# Side-chain swaps in a minibinder against an Enterococcus DUF2188 protein

A loop tyrosine, flanked by helices bearing both aliphatic and charged side chains, marks the binding site on the target, a DUF2188 domain-containing protein from Enterococcus.

Target sequence: MPWNMNDFPPAMKNLEDLTRKKAIEIGNALLSEGYPDDRAIPIAISQAKEWYDDADEEEKKAFSHEKNPQKNDSHEQHPHTKKLLNANVLIKYEEDHWIVQSEGAEKASNHFDTKQEAIEKGKEVAQNKESTLIIYKQDGKKEREIKY

Starting 90-residue minibinder: SSKQVNILVANMSKKSRKKFEKKFKKLSKLSQDELKKVVGGVVKFKKKKGFKSELLKMLEDEVEVGFSPKEKPEVIAILLLALRSFEKSQ

Predicted structure:
């Protein structure tokens, strides 16, 4: 039951427009993960209000420029345009550094001098994503996987 | 579930996300029974103070009907969000 700025729960009607846009985004994401409406709506409203209070002007501007899917003609925008799988986390050796990189991402910006430092960071990321940590040896061969 | 918590965290401001993650790790160390007691105390205290919020109602419902160990991450997240809303109302 996806909401939009033209079709949203009555409980959101008194929200400022940017706050409502944020509440809709949060609510739709919660619905897609199985939250029932009666839990998704109050969480989305509360979180959007706190985001609006805490976000700086740069964050607010960035969010205000995000485009919503505009079309209703799409019978089915298949959810495949929305990534539902948590990306695995890779520990690799590159150019004399160890890096932590999400599977499918462009270049990682985080470099570590030791493998252990990279592994500790990768564990945090993989645990938060409930994904798999894939550790490669310095020679590029896979060493092991840790599923979280 | 952790995916539901990840959605909430992903939609916070950068500042709020760091504070939330730190507190979430602390509360994740509680046992199920300890968490039930903490939630119950927060609900009772905030109602006594007259604080009203939709998140507090959700916590009250969880106390009344109970929650499974699988729901623990979600309950912790809702608790933290409700406490932050209370702090802002002060």
């Amino acid at each position: 039951m996806p909401w939009n700025m033209n079709d949203f729960p009555p409980a959101m009607k008194n929200l400022e427009d940017l706050t409502r846009k944020k509440a809709i985004e949060i609510g739709n994401a919660l619905l897609s993960e199985g939250y029932p409406d009666d839990r998704a709506i109050p969480i989305a409203i509360s979180q959007a209000k706190e985001w609006y209070d805490d976000a700086d002007e740069e964050e607010k501007k960035a969010f205000s420029h995000e485009k919503n899917p505009q079309k209703n003609d799409s019978h089915e925008q298949h959810p495949h345009t929305k990534k539902l799988l948590n990306a695995n986390v890779l520990i690799k050796y590159e150019e004399d550094h160890w890096i932590v990189q999400s599977e499918g991402a462009e270049k990682a910006s985080n470099h570590f001098d030791t493998k252990q430092e990279a592994i500790e960071k990768g564990k945090e990321v993989a645990q938060n994503k409930e994904s798999t940590l894939i550790i490669y040896k310095q020679d590029g061969k896979k060493e092991r996987e840790i599923k979280y | 579930s952790s995916k539901q918590v990840n959605i909430l965290v992903a939609n916070m401001s950068k500042k709020s996300r760091k504070k939330f993650e730190k507190k979430f790790k602390k509360l994740s160390k509680l046992s199920q029974d300890e968490l039930k007691k903490v939630v119950g105390g927060v609900v009772k205290f905030k109602k006594k103070k007259g604080f009203k919020s939709e998140l507090l109602k959700m916590l009250e419902d969880e106390v009344e009907v109970g929650f499974s160990p699988k729901e623990k991450p979600e309950v912790i997240a809702i608790l933290l969000l409700a406490l932050r809303s209370f702090e802002k109302s002060q």

All structures and changes in binding are computed, not measured. Each candidate is built on and compared with the current lead, initially the starting design.

## Q to V at position 4, I to Q at position 78

Binder Q4, in helix 1, rests against target Y35; I78, in helix 5, has no steady partner. Predicted affinity falls. The candidate cannot be placed reliably, leaving the responsible swap unclear.

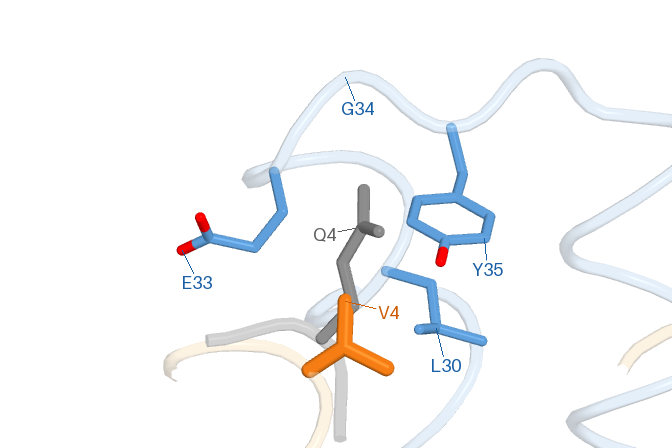
Q (gray) to V (orange) at position 4, with target L30, E33 and Y35 in blue. Here and below, any dashes link polar atoms that lie close in one sampled model; the text goes by what most predictions agree on, which may be fewer bonds.

## I to S at position 7, K to N at position 15

Binder I7, in helix 1, lies against target A29, L30 and E33; K15, in helix 2, grazes target D54. Predicted affinity falls sharply, and placement is uncertain. Small, polar serine may leave the nonpolar patch uncovered.

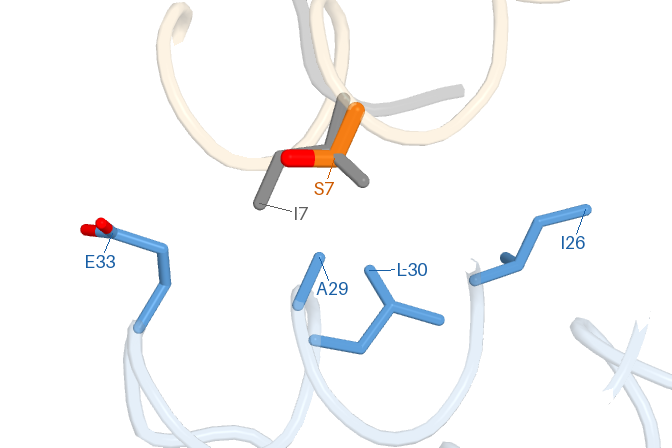
I to S at position 7, overlaid on the earlier pose near target A29, L30 and E33.

## I to Y at position 7, S to I at position 13

Binder I7 covers the target's A29 patch, and loop residue S13 meets target D54 and A55. The candidate greatly underperforms in silico. Its contacts are unresolved, but either larger side chain could crowd the interface.

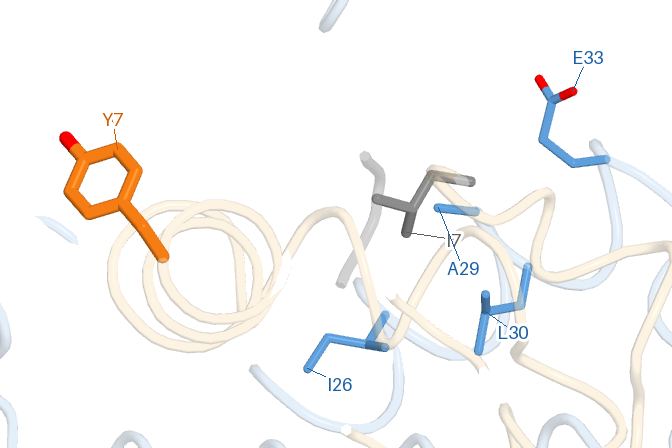
I to Y at position 7, overlaid near target I26, A29 and L30.

## I to Y at position 7, E to Y at position 62, R to L at position 84

Besides I7's nonpolar contact, these swaps alter salt bridges from binder E62 (helix 4) to target R39 and from binder R84 (helix 5) to target E50 and D54. Predicted affinity is much lower. No dependable arrangement emerges; lost charge pairing plausibly contributes.

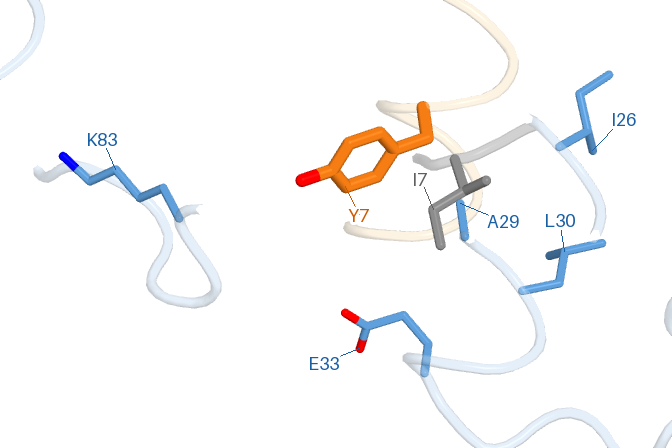
I to Y at position 7, overlaid near target A29, L30 and K83.

## S to Y at position 13, K to R at position 25, S to K at position 85

Binder S13 touches target D54 and A55, K25 (helix 2) lacks a steady contact, and S85 (helix 5) hydrogen-bonds to target E50. The combination is predicted to destabilize the complex. Docking is uncertain, but the serine positions may have little spare room.

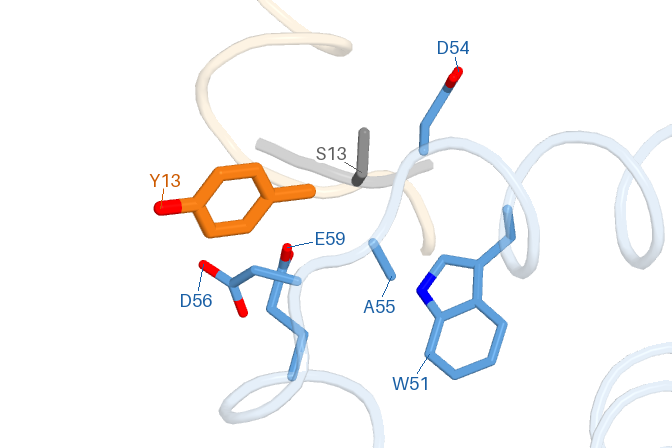
S to Y at position 13, overlaid near target W51, D54 and A55.

## E to Q at position 54, E to D at position 62, K to H at position 88

Binder E54 (helix 4) touches target P42, E62 pairs with target R39, and K88 (helix 5) meets target E50 and pairs with D53 and D54. Predicted affinity falls steeply, with no reliable geometry. Shorter aspartate and mostly neutral histidine may weaken the charge pairs.

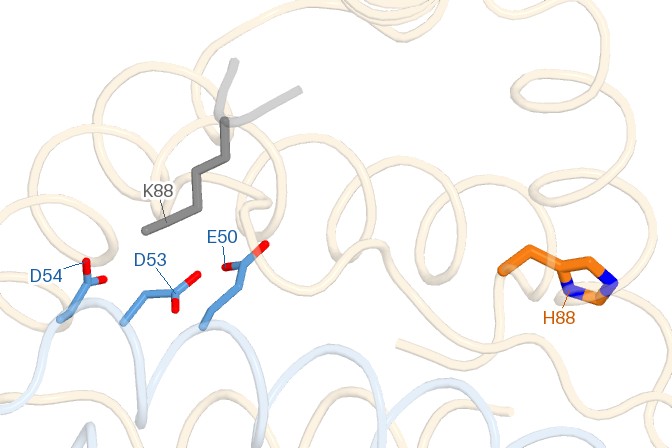
K to H at position 88, overlaid near target E50, D53 and D54.

## L to N at position 55, R to K at position 84, K to Y at position 88

Binder L55 (helix 4) contacts target I43 and S46, while R84 and K88 engage the target's E50, D53 and D54 cluster. Predicted affinity is essentially unchanged, and the current lead stays. In a different pose, binder K84 bridges to target E50, while N55 and Y88 lack steady partners. Keeping a positive charge at 84 may help offset those losses.

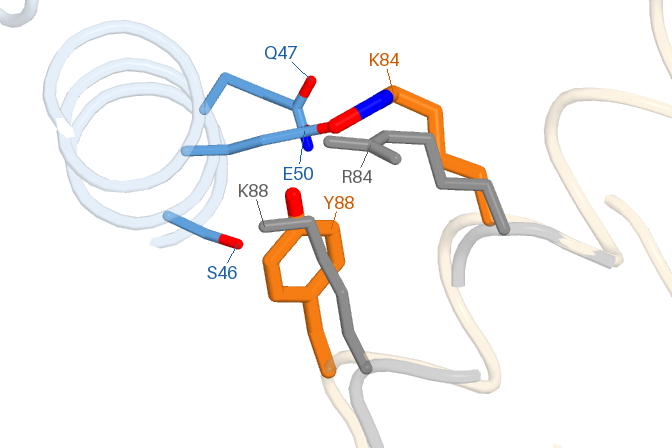
R to K at position 84 and K to Y at position 88 near target S46, Q47 and E50, with the old binder superposed.

## I to F at position 7, S to R at position 13

Binder I7 sits on target A29, L30 and E33, and S13 beside target D54 and A55. Predicted affinity is far lower, and the binding mode is unresolved. Phenylalanine stays nonpolar and arginine complements nearby acids, so size may be the difficulty.

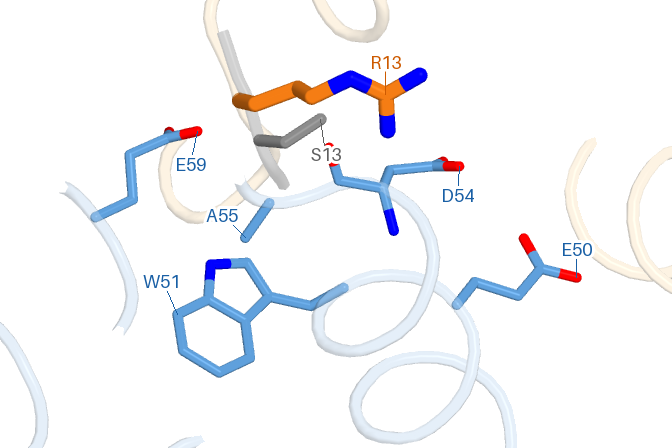
S to R at position 13, overlaid near target D54, A55 and E59.

## S to K at position 16, S to K at position 85

Binder S16 (helix 2) and S85 hydrogen-bond to target D54 and E50, respectively. This candidate underperforms in silico and has no trustworthy placement. Long lysines may fit poorly despite their complementary charge.

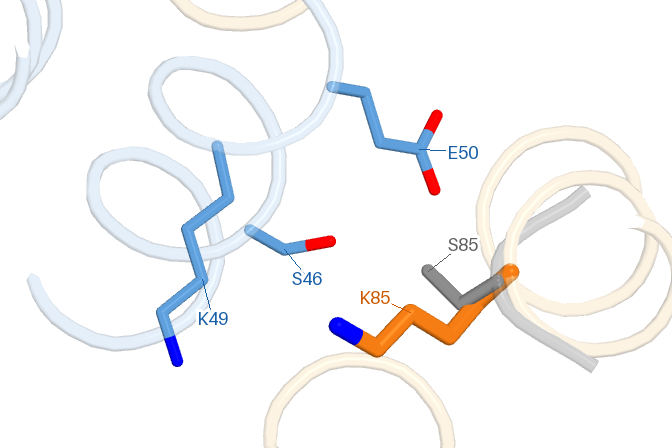
S to K at position 85, overlaid near target S46, K49 and E50.

## S to N at position 2, K to I at position 3

Binder loop residue S2 has no steady partner; K3 (helix 1) leans on target E33. The pair is predicted to destabilize the complex greatly. New contacts are uncertain, though removing a positive charge beside E33 could be costly.

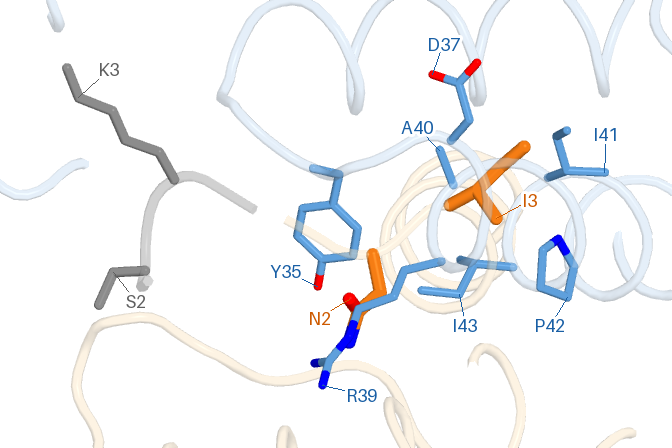
K to I at position 3 and S to N at position 2, overlaid near target Y35, R39 and I43.

## L to N at position 8, E to M at position 54, M to Q at position 58

Binder L8 (helix 1) contacts target I43, E54 meets target P42, and M58 (helix 4) touches both plus target R39. Predicted affinity falls markedly, without a clear docking arrangement. Polar amides probably cover this nonpolar surface poorly.

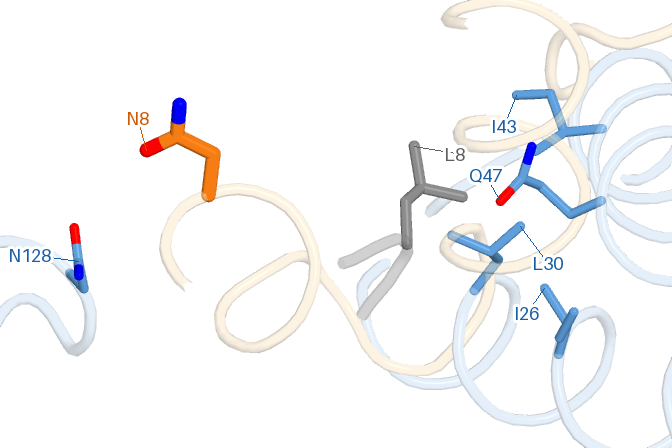
L to N at position 8, overlaid near target L30, I43 and Q47.

## I to Y at position 7, L to S at position 55, K to S at position 88

Binder I7 meets the target's A29 patch, L55 its I43 and S46, and K88 its acidic cluster. The candidate underperforms heavily in silico and cannot be positioned reliably. Since positions 55 and 88 tolerate other swaps, suspicion leans toward tyrosine at 7.

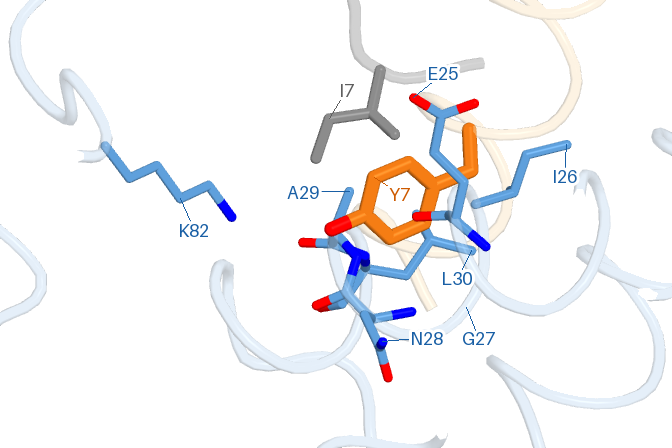
I to Y at position 7, overlaid near target E25, I26, A29 and L30.

## Q to Y at position 4, S to F at position 13, R to H at position 84

Binder Q4 touches target Y35, while S13 and R84 both reach target D54, with R84 also bridging to E50. Predicted affinity is much lower. The geometry is unsettled; aromatic bulk and lost charge are both possible causes.

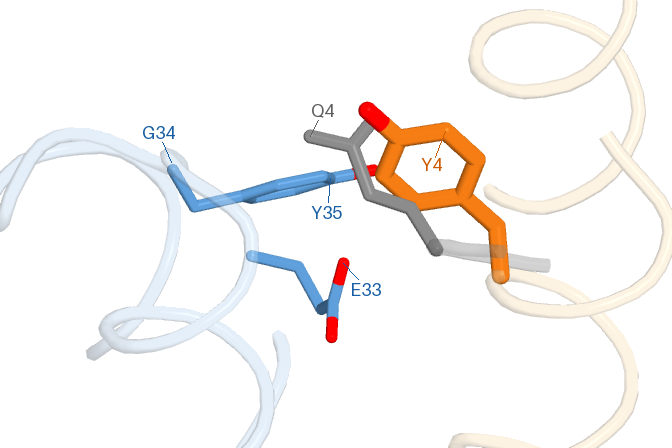
Q to Y at position 4, overlaid near target E33, G34 and Y35.

## Q to M at position 4, S to G at position 16, Q to L at position 32

Binder Q4 contacts target Y35, S16 hydrogen-bonds to target D54, and Q32 (helix 3) has no steady partner. Predicted affinity rises sharply, and this candidate becomes the current lead.

In a shifted pose, binder M4 nestles against target L30, Y35 and I43, with a backbone hydrogen bond to Y35. G16 only brushes target D54, and L32 remains unengaged. Binder S2, L8 and F24 gain contacts with target L84, Q47 and H80, respectively, while K88 loses its bridge to target D54. Flexible, nonpolar methionine plausibly fills the patch better, although its effect is not isolated.

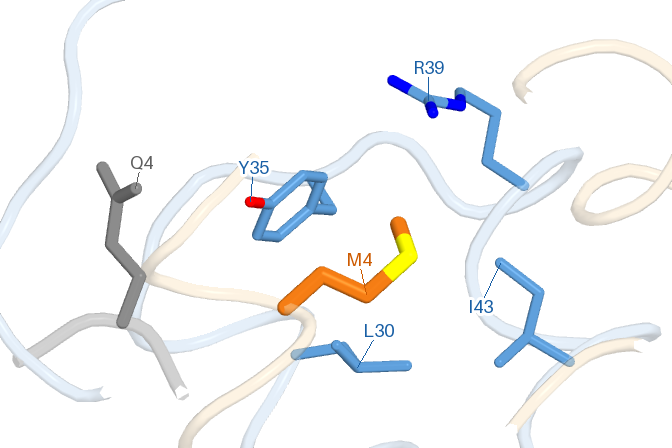
Q to M at position 4 near target L30, Y35 and I43, with the old binder superposed.

## M to R at position 4, R to P at position 17

Binder M4 lies among target L30, Y35 and I43; R17 (helix 2) makes no lasting contact. Predicted affinity falls steeply, and placement becomes uncertain. Arginine may bury a charge, and proline may distort the helix.

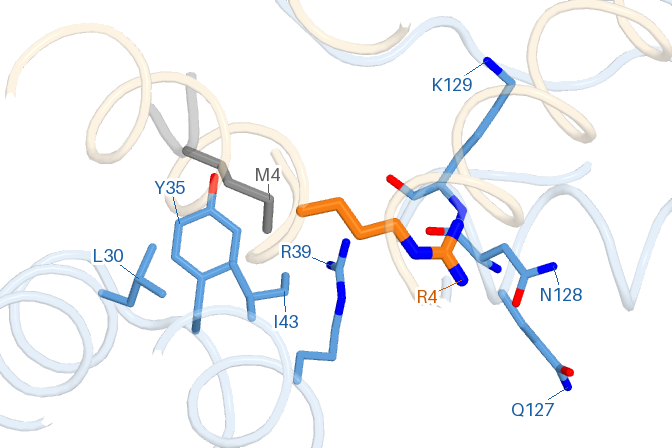
M to R at position 4, overlaid near target L30, Y35 and I43.

## M to Q at position 4, N to A at position 6, K to Q at position 36

Binder M4 occupies the same patch, N6 (helix 1) skims target T81, and K36 (helix 3) lacks a steady partner. The swaps are predicted to destabilize the complex strongly. In a different pose, Q4 touches and hydrogen-bonds to target Y35 alone, and A6 and Q36 are unengaged. Losing target L30 and I43 likely contributes.

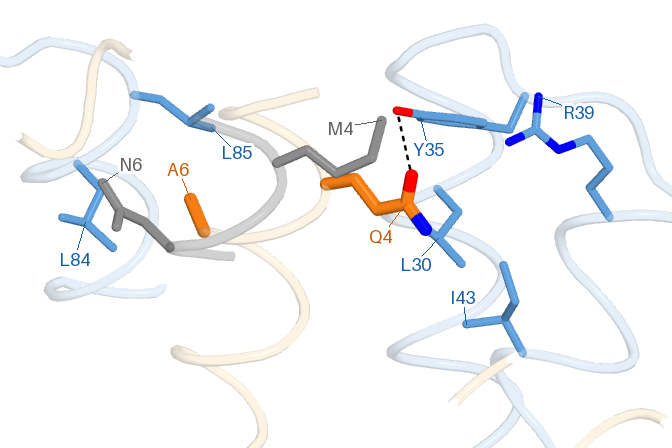
M to Q at position 4 and N to A at position 6 near target L30, Y35 and I43, with the old binder superposed.

## K to E at position 22, K to L at position 46

Neither binder lysine, in helices 2 and 3 respectively, steadily contacts the target. The candidate greatly outperforms the current lead in silico and replaces it.

Neither new residue engages the target, but the pose shifts. Binder N11, M12 and E54 gain packing against target K22, Q47 and P42, respectively, while S2, K14 and F24 lose packing against target L84, E59 and H80. Contacts at the swapped positions do not explain the gain.

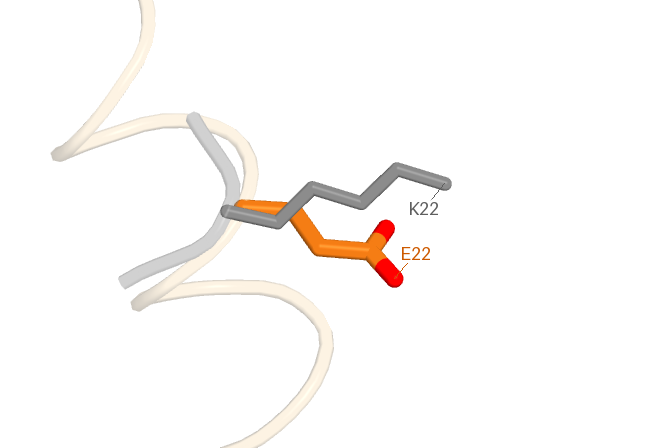
K to E at binder position 22, with no target residue close enough to draw.

## The resulting design and the target's preferences

The best design overall has far higher predicted affinity than the start and a confidently modelled interface. It carries Q to M at position 4, S to G at 16, K to E at 22, Q to L at 32 and K to L at 46.

Final sequence: SSKMVNILVANMSKKGRKKFEEKFKKLSKLSLDELKKVVGGVVKFLKKKGFKSELLKMLEDEVEVGFSPKEKPEVIAILLLALRSFEKSQ

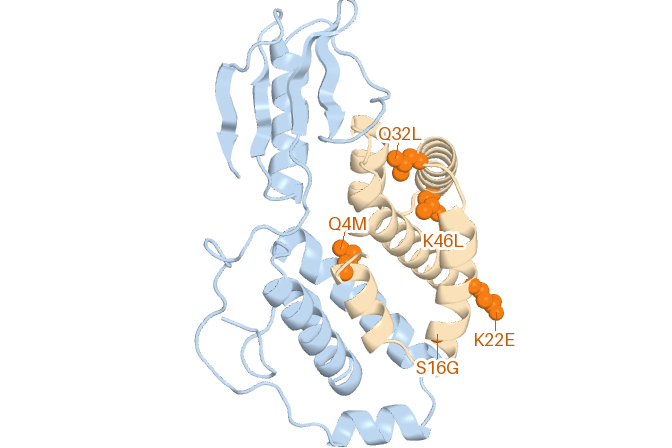
The final complex, with the target pale blue, the binder pale orange and changed side chains as orange spheres.

The predictions favor a nonpolar core on the binder: flexible M4 against target L30, Y35 and I43, aliphatic I7 on target A29 and L30, and L8 and M58 around target I43. Complementary charges surround it, with binder K3 facing target E33, E62 facing target R39, and R84 and K88 facing target E50. Binder residues 63 to 66 also hydrogen-bond to target S102, S109 and N110, although no swap tests them.

Because every candidate combines swaps, single-position advice is tentative. The predictions favor keeping positions 13 and 85 small and position 84 positive, with some latitude at 55 and 88. They disfavor serine or aromatics at 7, polar amides at 8 and 58, and charged, polar, aromatic or short branched side chains at 4.